Acidic side chains and exposed nonpolar patches make different demands on a binder, which must cover the nonpolar surface without stranding charges away from water. The largely helical site on this DUF7660 domain-containing protein from Pseudomonadota presented both to an antibody Fv.

Target sequence: MDLEQRLQQVNDEQSFLDFVQTLLDDRRQLQHRDSWQNHSIEDFLDGAQAWAEATGMGATQGLAQASPWRRFAVFLYCGKIYE

Starting Fv: VH: EVQLVESGGGLVQPGGSLRLSCAASGFTVYNFLMNWVRQAPGKGLEWVGEIERKKKGSTTHYAESVKGRFTISRDDSKNSLYLQMNSLKTEDTAVYYCARVVNFRKEIFGAYHTVDPWGQGTTVTVSS VL: DIVMTQTPLSLSVTPGQPASISCKSSQSLLNSDGYNLLNWVLQKPGQSPQRLIYEASNRFSGVPDRFSGSGSGTDFTLKISRVEAEDVGVYYCMQLYGFLTFGQGTKLEIK

The two are predicted to dock like this:
Amino acid sequence: MDLEQRLQQVNDEQSFLDFVQTLLDDRRQLQHRDSWQNHSIEDFLDGAQAWAEATGMGATQGLAQASPWRRFAVFLYCGKIYE
Amino acid sequence: EVQLVESGGGLVQPGGSLRLSCAASGFTVYNFLMNWVRQAPGKGLEWVGEIERKKKGSTTHYAESVKGRFTISRDDSKNSLYLQMNSLKTEDTAVYYCARVVNFRKEIFGAYHTVDPWGQGTTVTVSS
Amino acid sequence: DIVMTQTPLSLSVTPGQPASISCKSSQSLLNSDGYNLLNWVLQKPGQSPQRLIYEASNRFSGVPDRFSGSGSGTDFTLKISRVEAEDVGVYYCMQLYGFLTFGQGTKLEIK
Repeated sequence: MDLEQRLQQVNDEQSFLDFVQTLLDDRRQLQHRDSWQNHSIEDFLDGAQAWAEATGMGATQGLAQASPWRRFAVFLYCGKIYE
Repeated sequence: EVQLVESGGGLVQPGGSLRLSCAASGFTVYNFLMNWVRQAPGKGLEWVGEIERKKKGSTTHYAESVKGRFTISRDDSKNSLYLQMNSLKTEDTAVYYCARVVNFRKEIFGAYHTVDPWGQGTTVTVSS
Repeated sequence: DIVMTQTPLSLSVTPGQPASISCKSSQSLLNSDGYNLLNWVLQKPGQSPQRLIYEASNRFSGVPDRFSGSGSGTDFTLKISRVEAEDVGVYYCMQLYGFLTFGQGTKLEIK
């Protein structure tokens, strides 16, 4: 199951932890290196924080009523994808 | 809630200098493309300049009408943006706004390309 | 620079009637991802600009659904289905494809 599919399934603690493991494995794989926009802890957190501050933790992108676990998972995913 | 507040406007003679401040709350200024925009009395909005995100090297760009006279800077510890205006001219008389640009490209939950928030503005009058 | 041209520059509308504002850009605002990098803002008398529409057609949160945006590429339209007294002010289109540029503004008044 790919990272985006795992993200779509997050709705509780276990599915969140499963996503986190998948994100970690994604970071470790050389074929995924170019898909990561951020390569330091600081840049990763800055990317996730910018997304959260701009969108209200995704409220403007349809996440206002989503599980907190799903919103937290999207936060981490944005640390990968937003420079 | 995100907010921008400008300050430092006032009356200054031609050839003078003035420094404007823009204090941000609710978001981290260095993570966004920040802009100064001005509006002369009875006129429309005019772009003044920008400072890029810290991650992109904080590169600045300016409108031709102010290039060489105005300098944009950012103080990350104060979460604030500045506009240093030198060699002021009467045509620089305006209300000055800061504004945040958001540019999140398409992903599984959509893109987000906005100019928001805007500050309340601070007035600069250049007059003899 | 990308030139933005608004028409009309002034509009006087009876309350409850529709209003329409055109915005044309000197080049396409459609980015490589297929999004139009155009916003609409309203400046009410004595106030700073306030957000209305992003990406040509998306309303910001809290913007009434009587406001709608449409268009793509170089031609864009803002419509107000039923104008209310609180809609008075100057409407600007602006692009964020390049360095920010703005239309001349359209002043909306109530008759």

All structures and binding effects were computed with a model, and none was measured. Numbering runs sequentially along each chain, and binder residues carry their chain label, VH or VL. Each candidate was compared with the parent, the best design up to that point.

The first candidate had proline in place of VH Asn31, a CDR-H1 residue that lay against target Asp46 and Ala50 and hydrogen-bonded to the backbone of the former. It was predicted to bind more weakly and was set aside. The proline could not be placed reliably, so loss of the hydrogen bond and strain in the loop were only possible explanations.

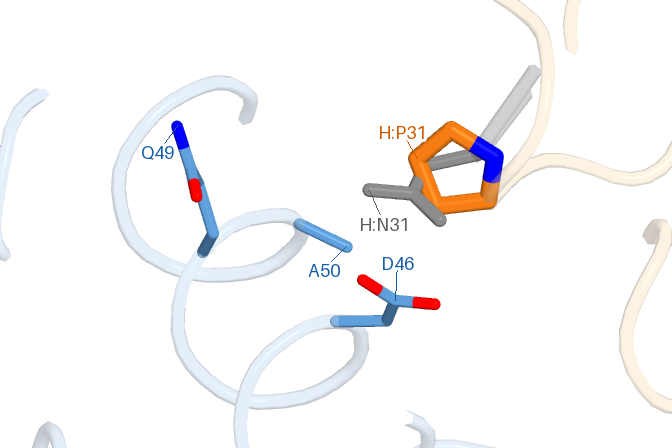
Proline (orange) in place of VH Asn31 (gray), with target Asp46, Gln49 and Ala50 in blue. These views use one predicted model apiece and draw its polar contacts as dashes; the description keeps to bonds found in a majority of the models.

Lysine in place of VH Phe27 came together with aspartate in place of VH Tyr112. The phenylalanine had rested on target Glu53, and the tyrosine on target Thr55 and Thr60. Predicted binding was about the same, and the parent stayed. Both new side chains only grazed the target, while VH Val2 came against target Glu53, perhaps making up for some lost contact.

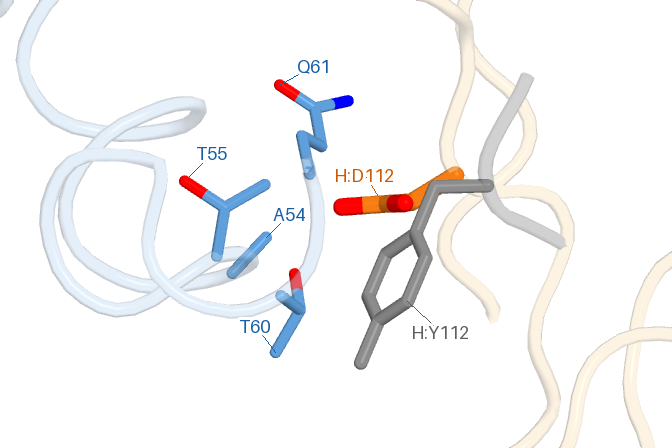
Aspartate in place of VH Tyr112, with target Ala54, Thr55, Thr60 and Gln61.

Another candidate carried arginine in place of VH Asn31, the neighbor of target Asp46 and Ala50. It was predicted to bind far more tightly and became the parent. The arginine stretched along the target helix over Ala50, forming salt bridges with Asp46 and Glu53 and a hydrogen bond with Gln49. Those carboxylates lay two helical turns apart, and a long side chain ending in a broad cationic group probably suited that spacing. The gain came even though VH Tyr30 lost its hydrogen bond and packing with target Asp46.

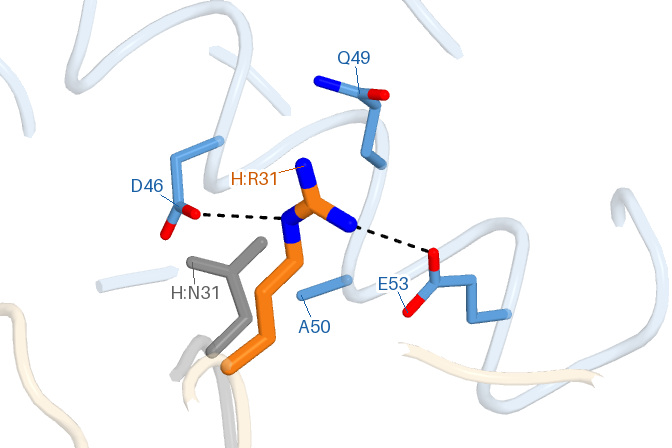
Arginine in place of VH Asn31, with target Asp46, Gln49, Ala50 and Glu53.

In CDR-H3, asparagine was put in place of VH Phe109, whose ring contacted target Leu7 and Val74. The prediction hardly moved, and the substitution was not kept. Asparagine merely brushed target Gln61, Leu63 and Val74, but VH Ile108 picked up contact with target Leu7, which may have offset the missing ring.

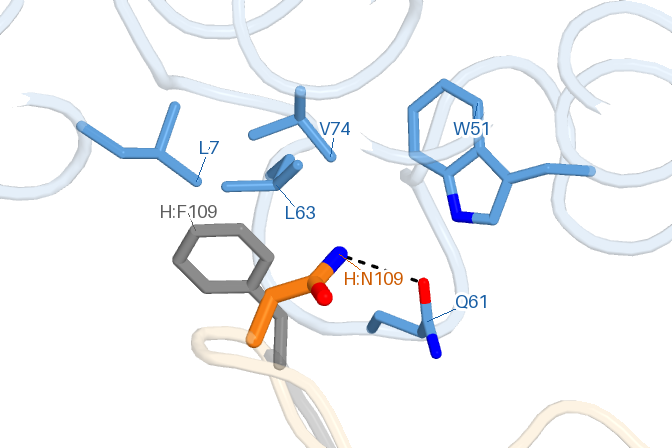
Asparagine in place of VH Phe109, with target Leu7, Gln61, Leu63 and Val74.

Asparagine was also tried in place of VH Arg100, which donated a hydrogen bond to the backbone of target Glu53. This candidate was predicted to bind worse and was dropped. The asparagine made no lasting contact with the target, probably because it was too short to reach. The substitution also removed a positive charge near an acidic surface.

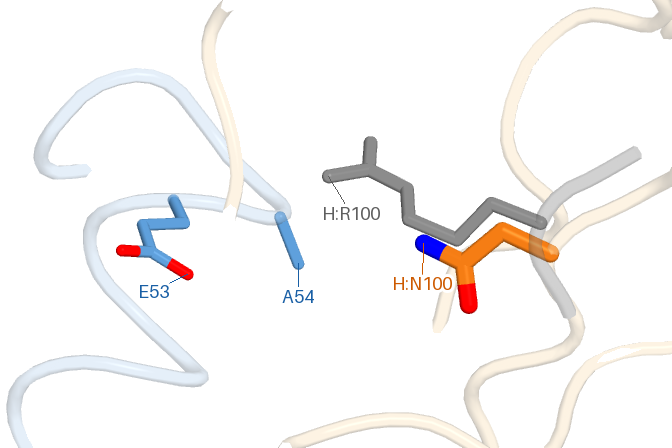
Asparagine in place of VH Arg100, with target Glu53 and Ala54.

Glutamate in place of VH Ile108 introduced a charge where a nonpolar side chain had leaned on target Glu4 and Tyr77. Modelled binding was essentially unchanged, so the parent stood. The glutamate only skimmed target Gln8, while the backbones of VH Gly110 and VH Ala111 gained hydrogen bonds to target Tyr82 and Gln61, respectively. The loop seemed able to exchange one set of contacts for another.

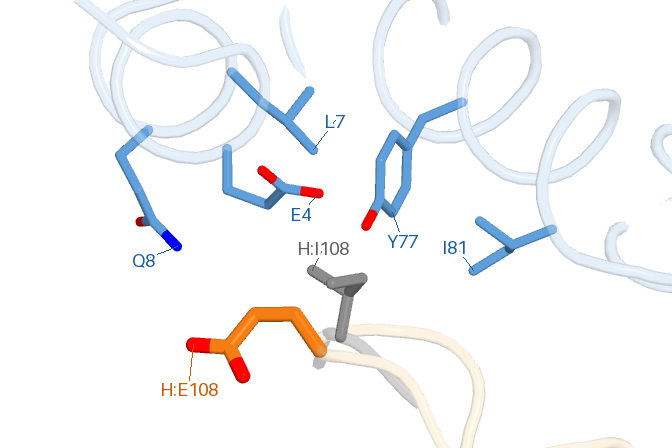
Glutamate in place of VH Ile108, with target Glu4, Leu7, Gln8 and Tyr77.

The next candidate combined phenylalanine in place of VH Arg100 with proline in place of VH Tyr112. In the parent, the arginine bonded to the backbone of target Glu53 and the tyrosine covered target Ala54 and Thr55. Weaker binding was predicted, and neither substitution was retained. Phenylalanine met target Ala54 and proline met target Gln61, but the Fv shifted on the target and VH Lys56 lost its salt bridge to target Glu83. Either substitution, or both, could have been responsible.

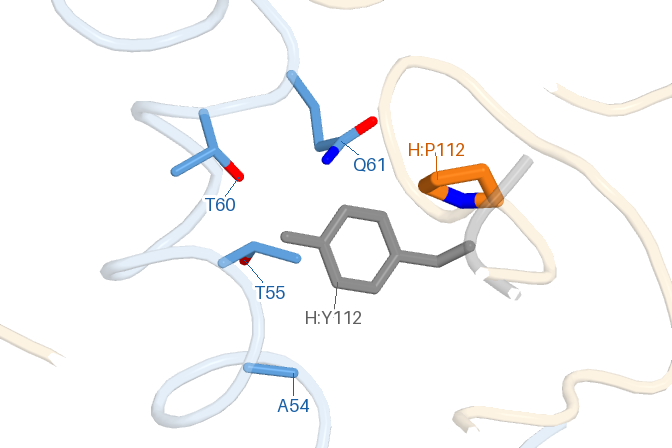
Proline in place of VH Tyr112, with target Ala54, Thr55, Thr60 and Gln61.

Serine in place of VH Arg31 was paired with phenylalanine in place of VH Lys106. The arginine had bridged target Asp46 and Glu53, whereas the lysine had no regular partner on the target. The pair was predicted to bind worse and was discarded. Serine made only a backbone hydrogen bond to target Tyr82, while phenylalanine settled against target Trp51, Tyr77, Cys78 and Ile81. The lost salt bridges plausibly outweighed the new packing, although the two effects were not separated.

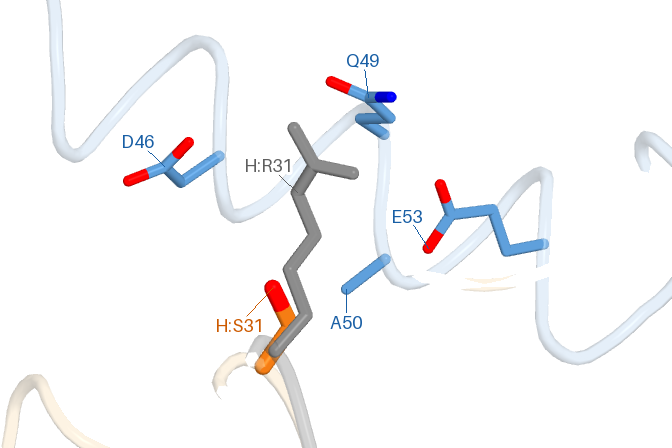
Serine in place of VH Arg31, with target Asp46, Gln49, Ala50 and Glu53.

With leucine in place of VH Arg100, an aliphatic side chain replaced the hydrogen-bond donor to the backbone of target Glu53. The candidate was predicted to bind more weakly, and the arginine stayed. Leucine found no stable hold on the target, and VH Phe104 lost its packing with target Ala50. Amide, aromatic and aliphatic replacements had now all appeared in poorer candidates, suggesting a need for the reach, charge or hydrogen bonding of arginine.

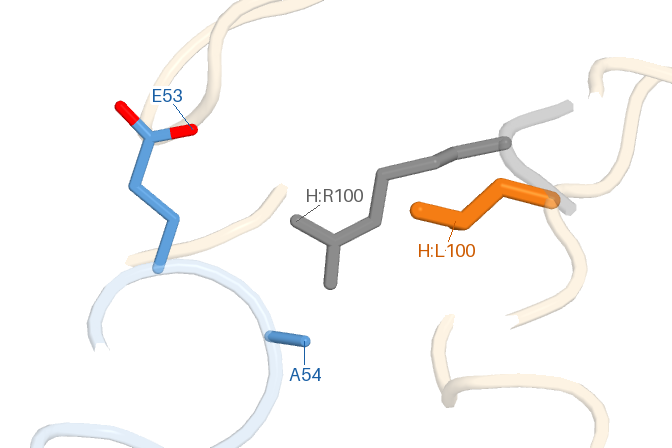
Leucine in place of VH Arg100, with target Glu53 and Ala54.

Lysine was then put in place of VH Tyr112, the ring over target Ala54 and Thr55. The candidate was predicted to bind about as well as the parent, which was kept. Lysine made only glancing contact with target Gln61. As in the candidate with aspartate here, the aromatic ring appeared dispensable.

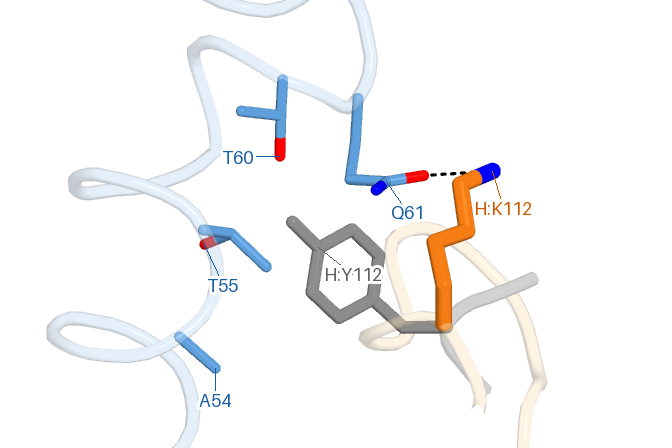
Lysine in place of VH Tyr112, with target Ala54, Thr55, Thr60 and Gln61.

Lysine in place of VH Arg31 was accompanied by aspartate in place of VH Ser58. The arginine had spanned target Asp46 to Glu53, and the serine had no persistent target contact. The prediction was for worse binding, so both were left behind. Lysine retained the hydrogen bond to target Gln49 and the salt bridge to target Glu53, but touched target Asp46 without pairing with its charge. Its compact ammonium group may have been unable to serve both carboxylates. The aspartate stayed clear of the target, yet its added negative charge could also have contributed.

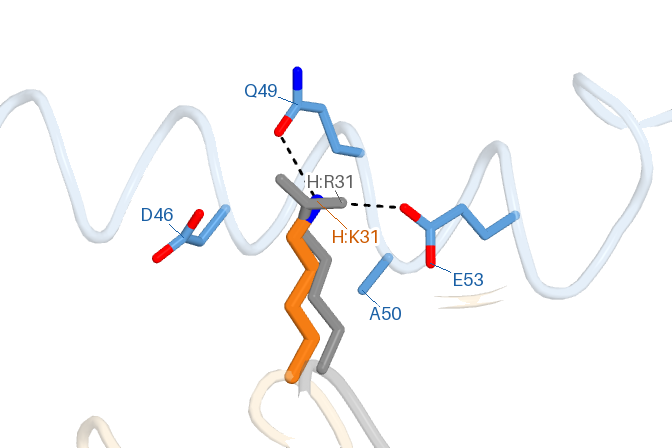
Lysine in place of VH Arg31, with target Asp46, Gln49, Ala50 and Glu53.

Glycine in place of VH Glu107 removed a side chain at a position in light contact with target Tyr82. This candidate was predicted to bind better and took over as parent. Glycine itself only brushed target Tyr77, Ile81 and Tyr82, but VH Ile108 gained packing with target Leu7 and VH Lys55 formed a salt bridge with target Asp46. Relief of charge repulsion, greater backbone freedom or both may have let the loops seat more favorably.

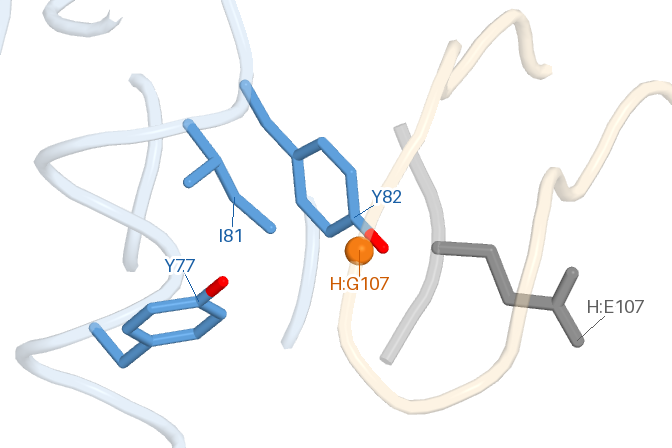
Glycine in place of VH Glu107, with target Tyr77, Ile81 and Tyr82.

Threonine was tried in place of VH Tyr30, which by then scarcely reached target Asp46. It was predicted to bind more weakly and was not carried forward. Threonine had no consistent target contact, and in CDR-H2, VH Lys55 lost its hydrogen bond to target Asn38 and VH Lys56 its packing with target Glu83. The tyrosine's own faint contact did not explain the result, though it may have supported the neighboring loop.

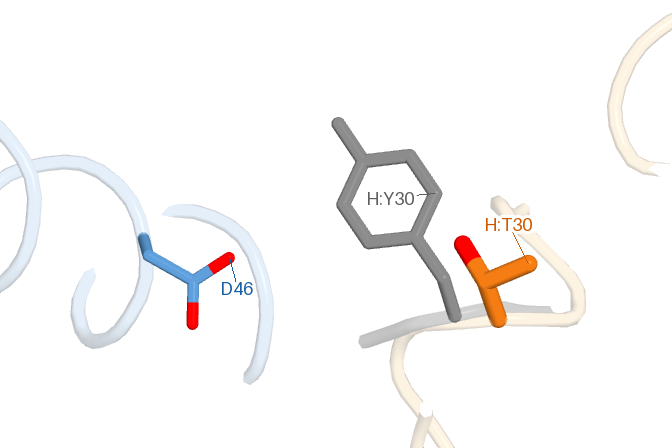
Threonine in place of VH Tyr30, with target Asp46.

Leucine in place of VH Phe32 changed the residue lying across target Ala50, Glu53 and Ala54. Worse binding was predicted, and the phenylalanine remained. Leucine hardly reached the two alanines. Small side chains leave a flat patch on a helix, which a broad ring probably covered better than a branched chain could.

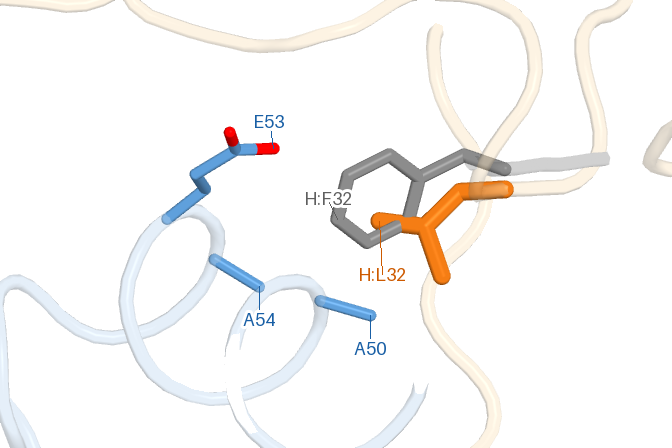
Leucine in place of VH Phe32, with target Ala50, Glu53 and Ala54.

Lysine in place of VH Arg53 came with methionine in place of VH Tyr112. The arginine had hydrogen-bonded to the backbone of target Glu83, while the tyrosine lay on target Thr55 and hydrogen-bonded to target Thr60. The candidate was predicted to bind more tightly, and both substitutions were kept. Lysine preserved the backbone bond and added packing with target Glu83, methionine maintained contact with target Thr55, and VH Arg31 regained its hydrogen bond to target Gln49. A closer fit at the end of the target chain may have helped, but neither substitution could be credited alone.

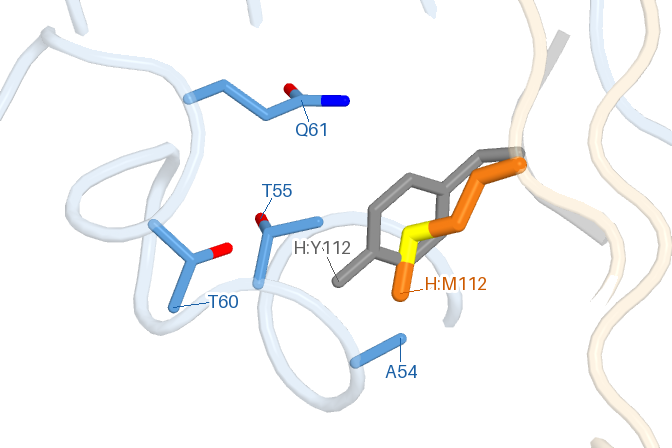
Methionine in place of VH Tyr112, with target Ala54, Thr55, Thr60 and Gln61.

That candidate ranked highest overall, carrying VH Arg31, Lys53, Gly107 and Met112 with VL unchanged. It was predicted to bind far better than the starting Fv, and its interface was modelled with confidence.

Final Fv: VH: EVQLVESGGGLVQPGGSLRLSCAASGFTVYRFLMNWVRQAPGKGLEWVGEIEKKKKGSTTHYAESVKGRFTISRDDSKNSLYLQMNSLKTEDTAVYYCARVVNFRKGIFGAMHTVDPWGQGTTVTVSS VL: DIVMTQTPLSLSVTPGQPASISCKSSQSLLNSDGYNLLNWVLQKPGQSPQRLIYEASNRFSGVPDRFSGSGSGTDFTLKISRVEAEDVGVYYCMQLYGFLTFGQGTKLEIK

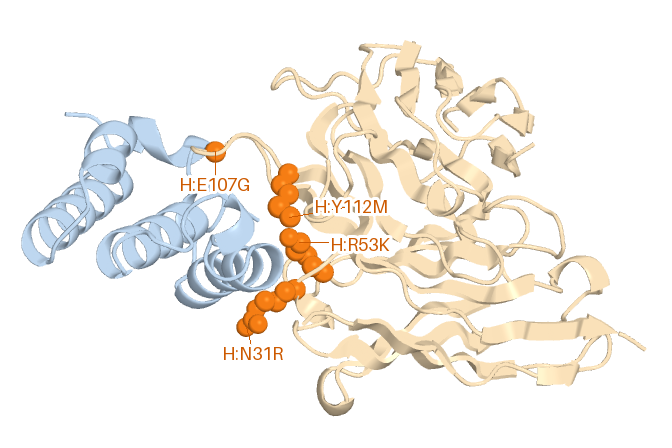
The final complex, with the target pale blue, the Fv pale orange and the side chains that differ from the start as orange spheres.

The predictions favored a binder that met the target's acids with long cationic side chains and covered its alanines with aromatic rings. The clearest preference was for VH Arg31, bridging target Asp46 and Glu53, beside VH Phe32 over target Ala50 and Ala54. VH Phe104 shared that patch and reached target Trp51 and Tyr82, while VH Lys55 and Lys56 formed salt bridges with target Asp46 and Glu83, although these three binder residues were never varied. VH Arg100 and Tyr30 were worth retaining despite little direct contact in the final model. Glycine was preferred to glutamate at VH position 107, and VH Lys53 and Met112 were favored as a pair.

VH positions 108, 109 and 112 tolerated polar replacements with little predicted effect. The predictions argued against proline at VH position 31, smaller side chains at VH positions 30 and 32, and neutral replacements for VH Arg100. Less certainly, because other substitutions came with them, they also disfavored serine or lysine at VH position 31, neither of which formed salt bridges to both acids on the helix.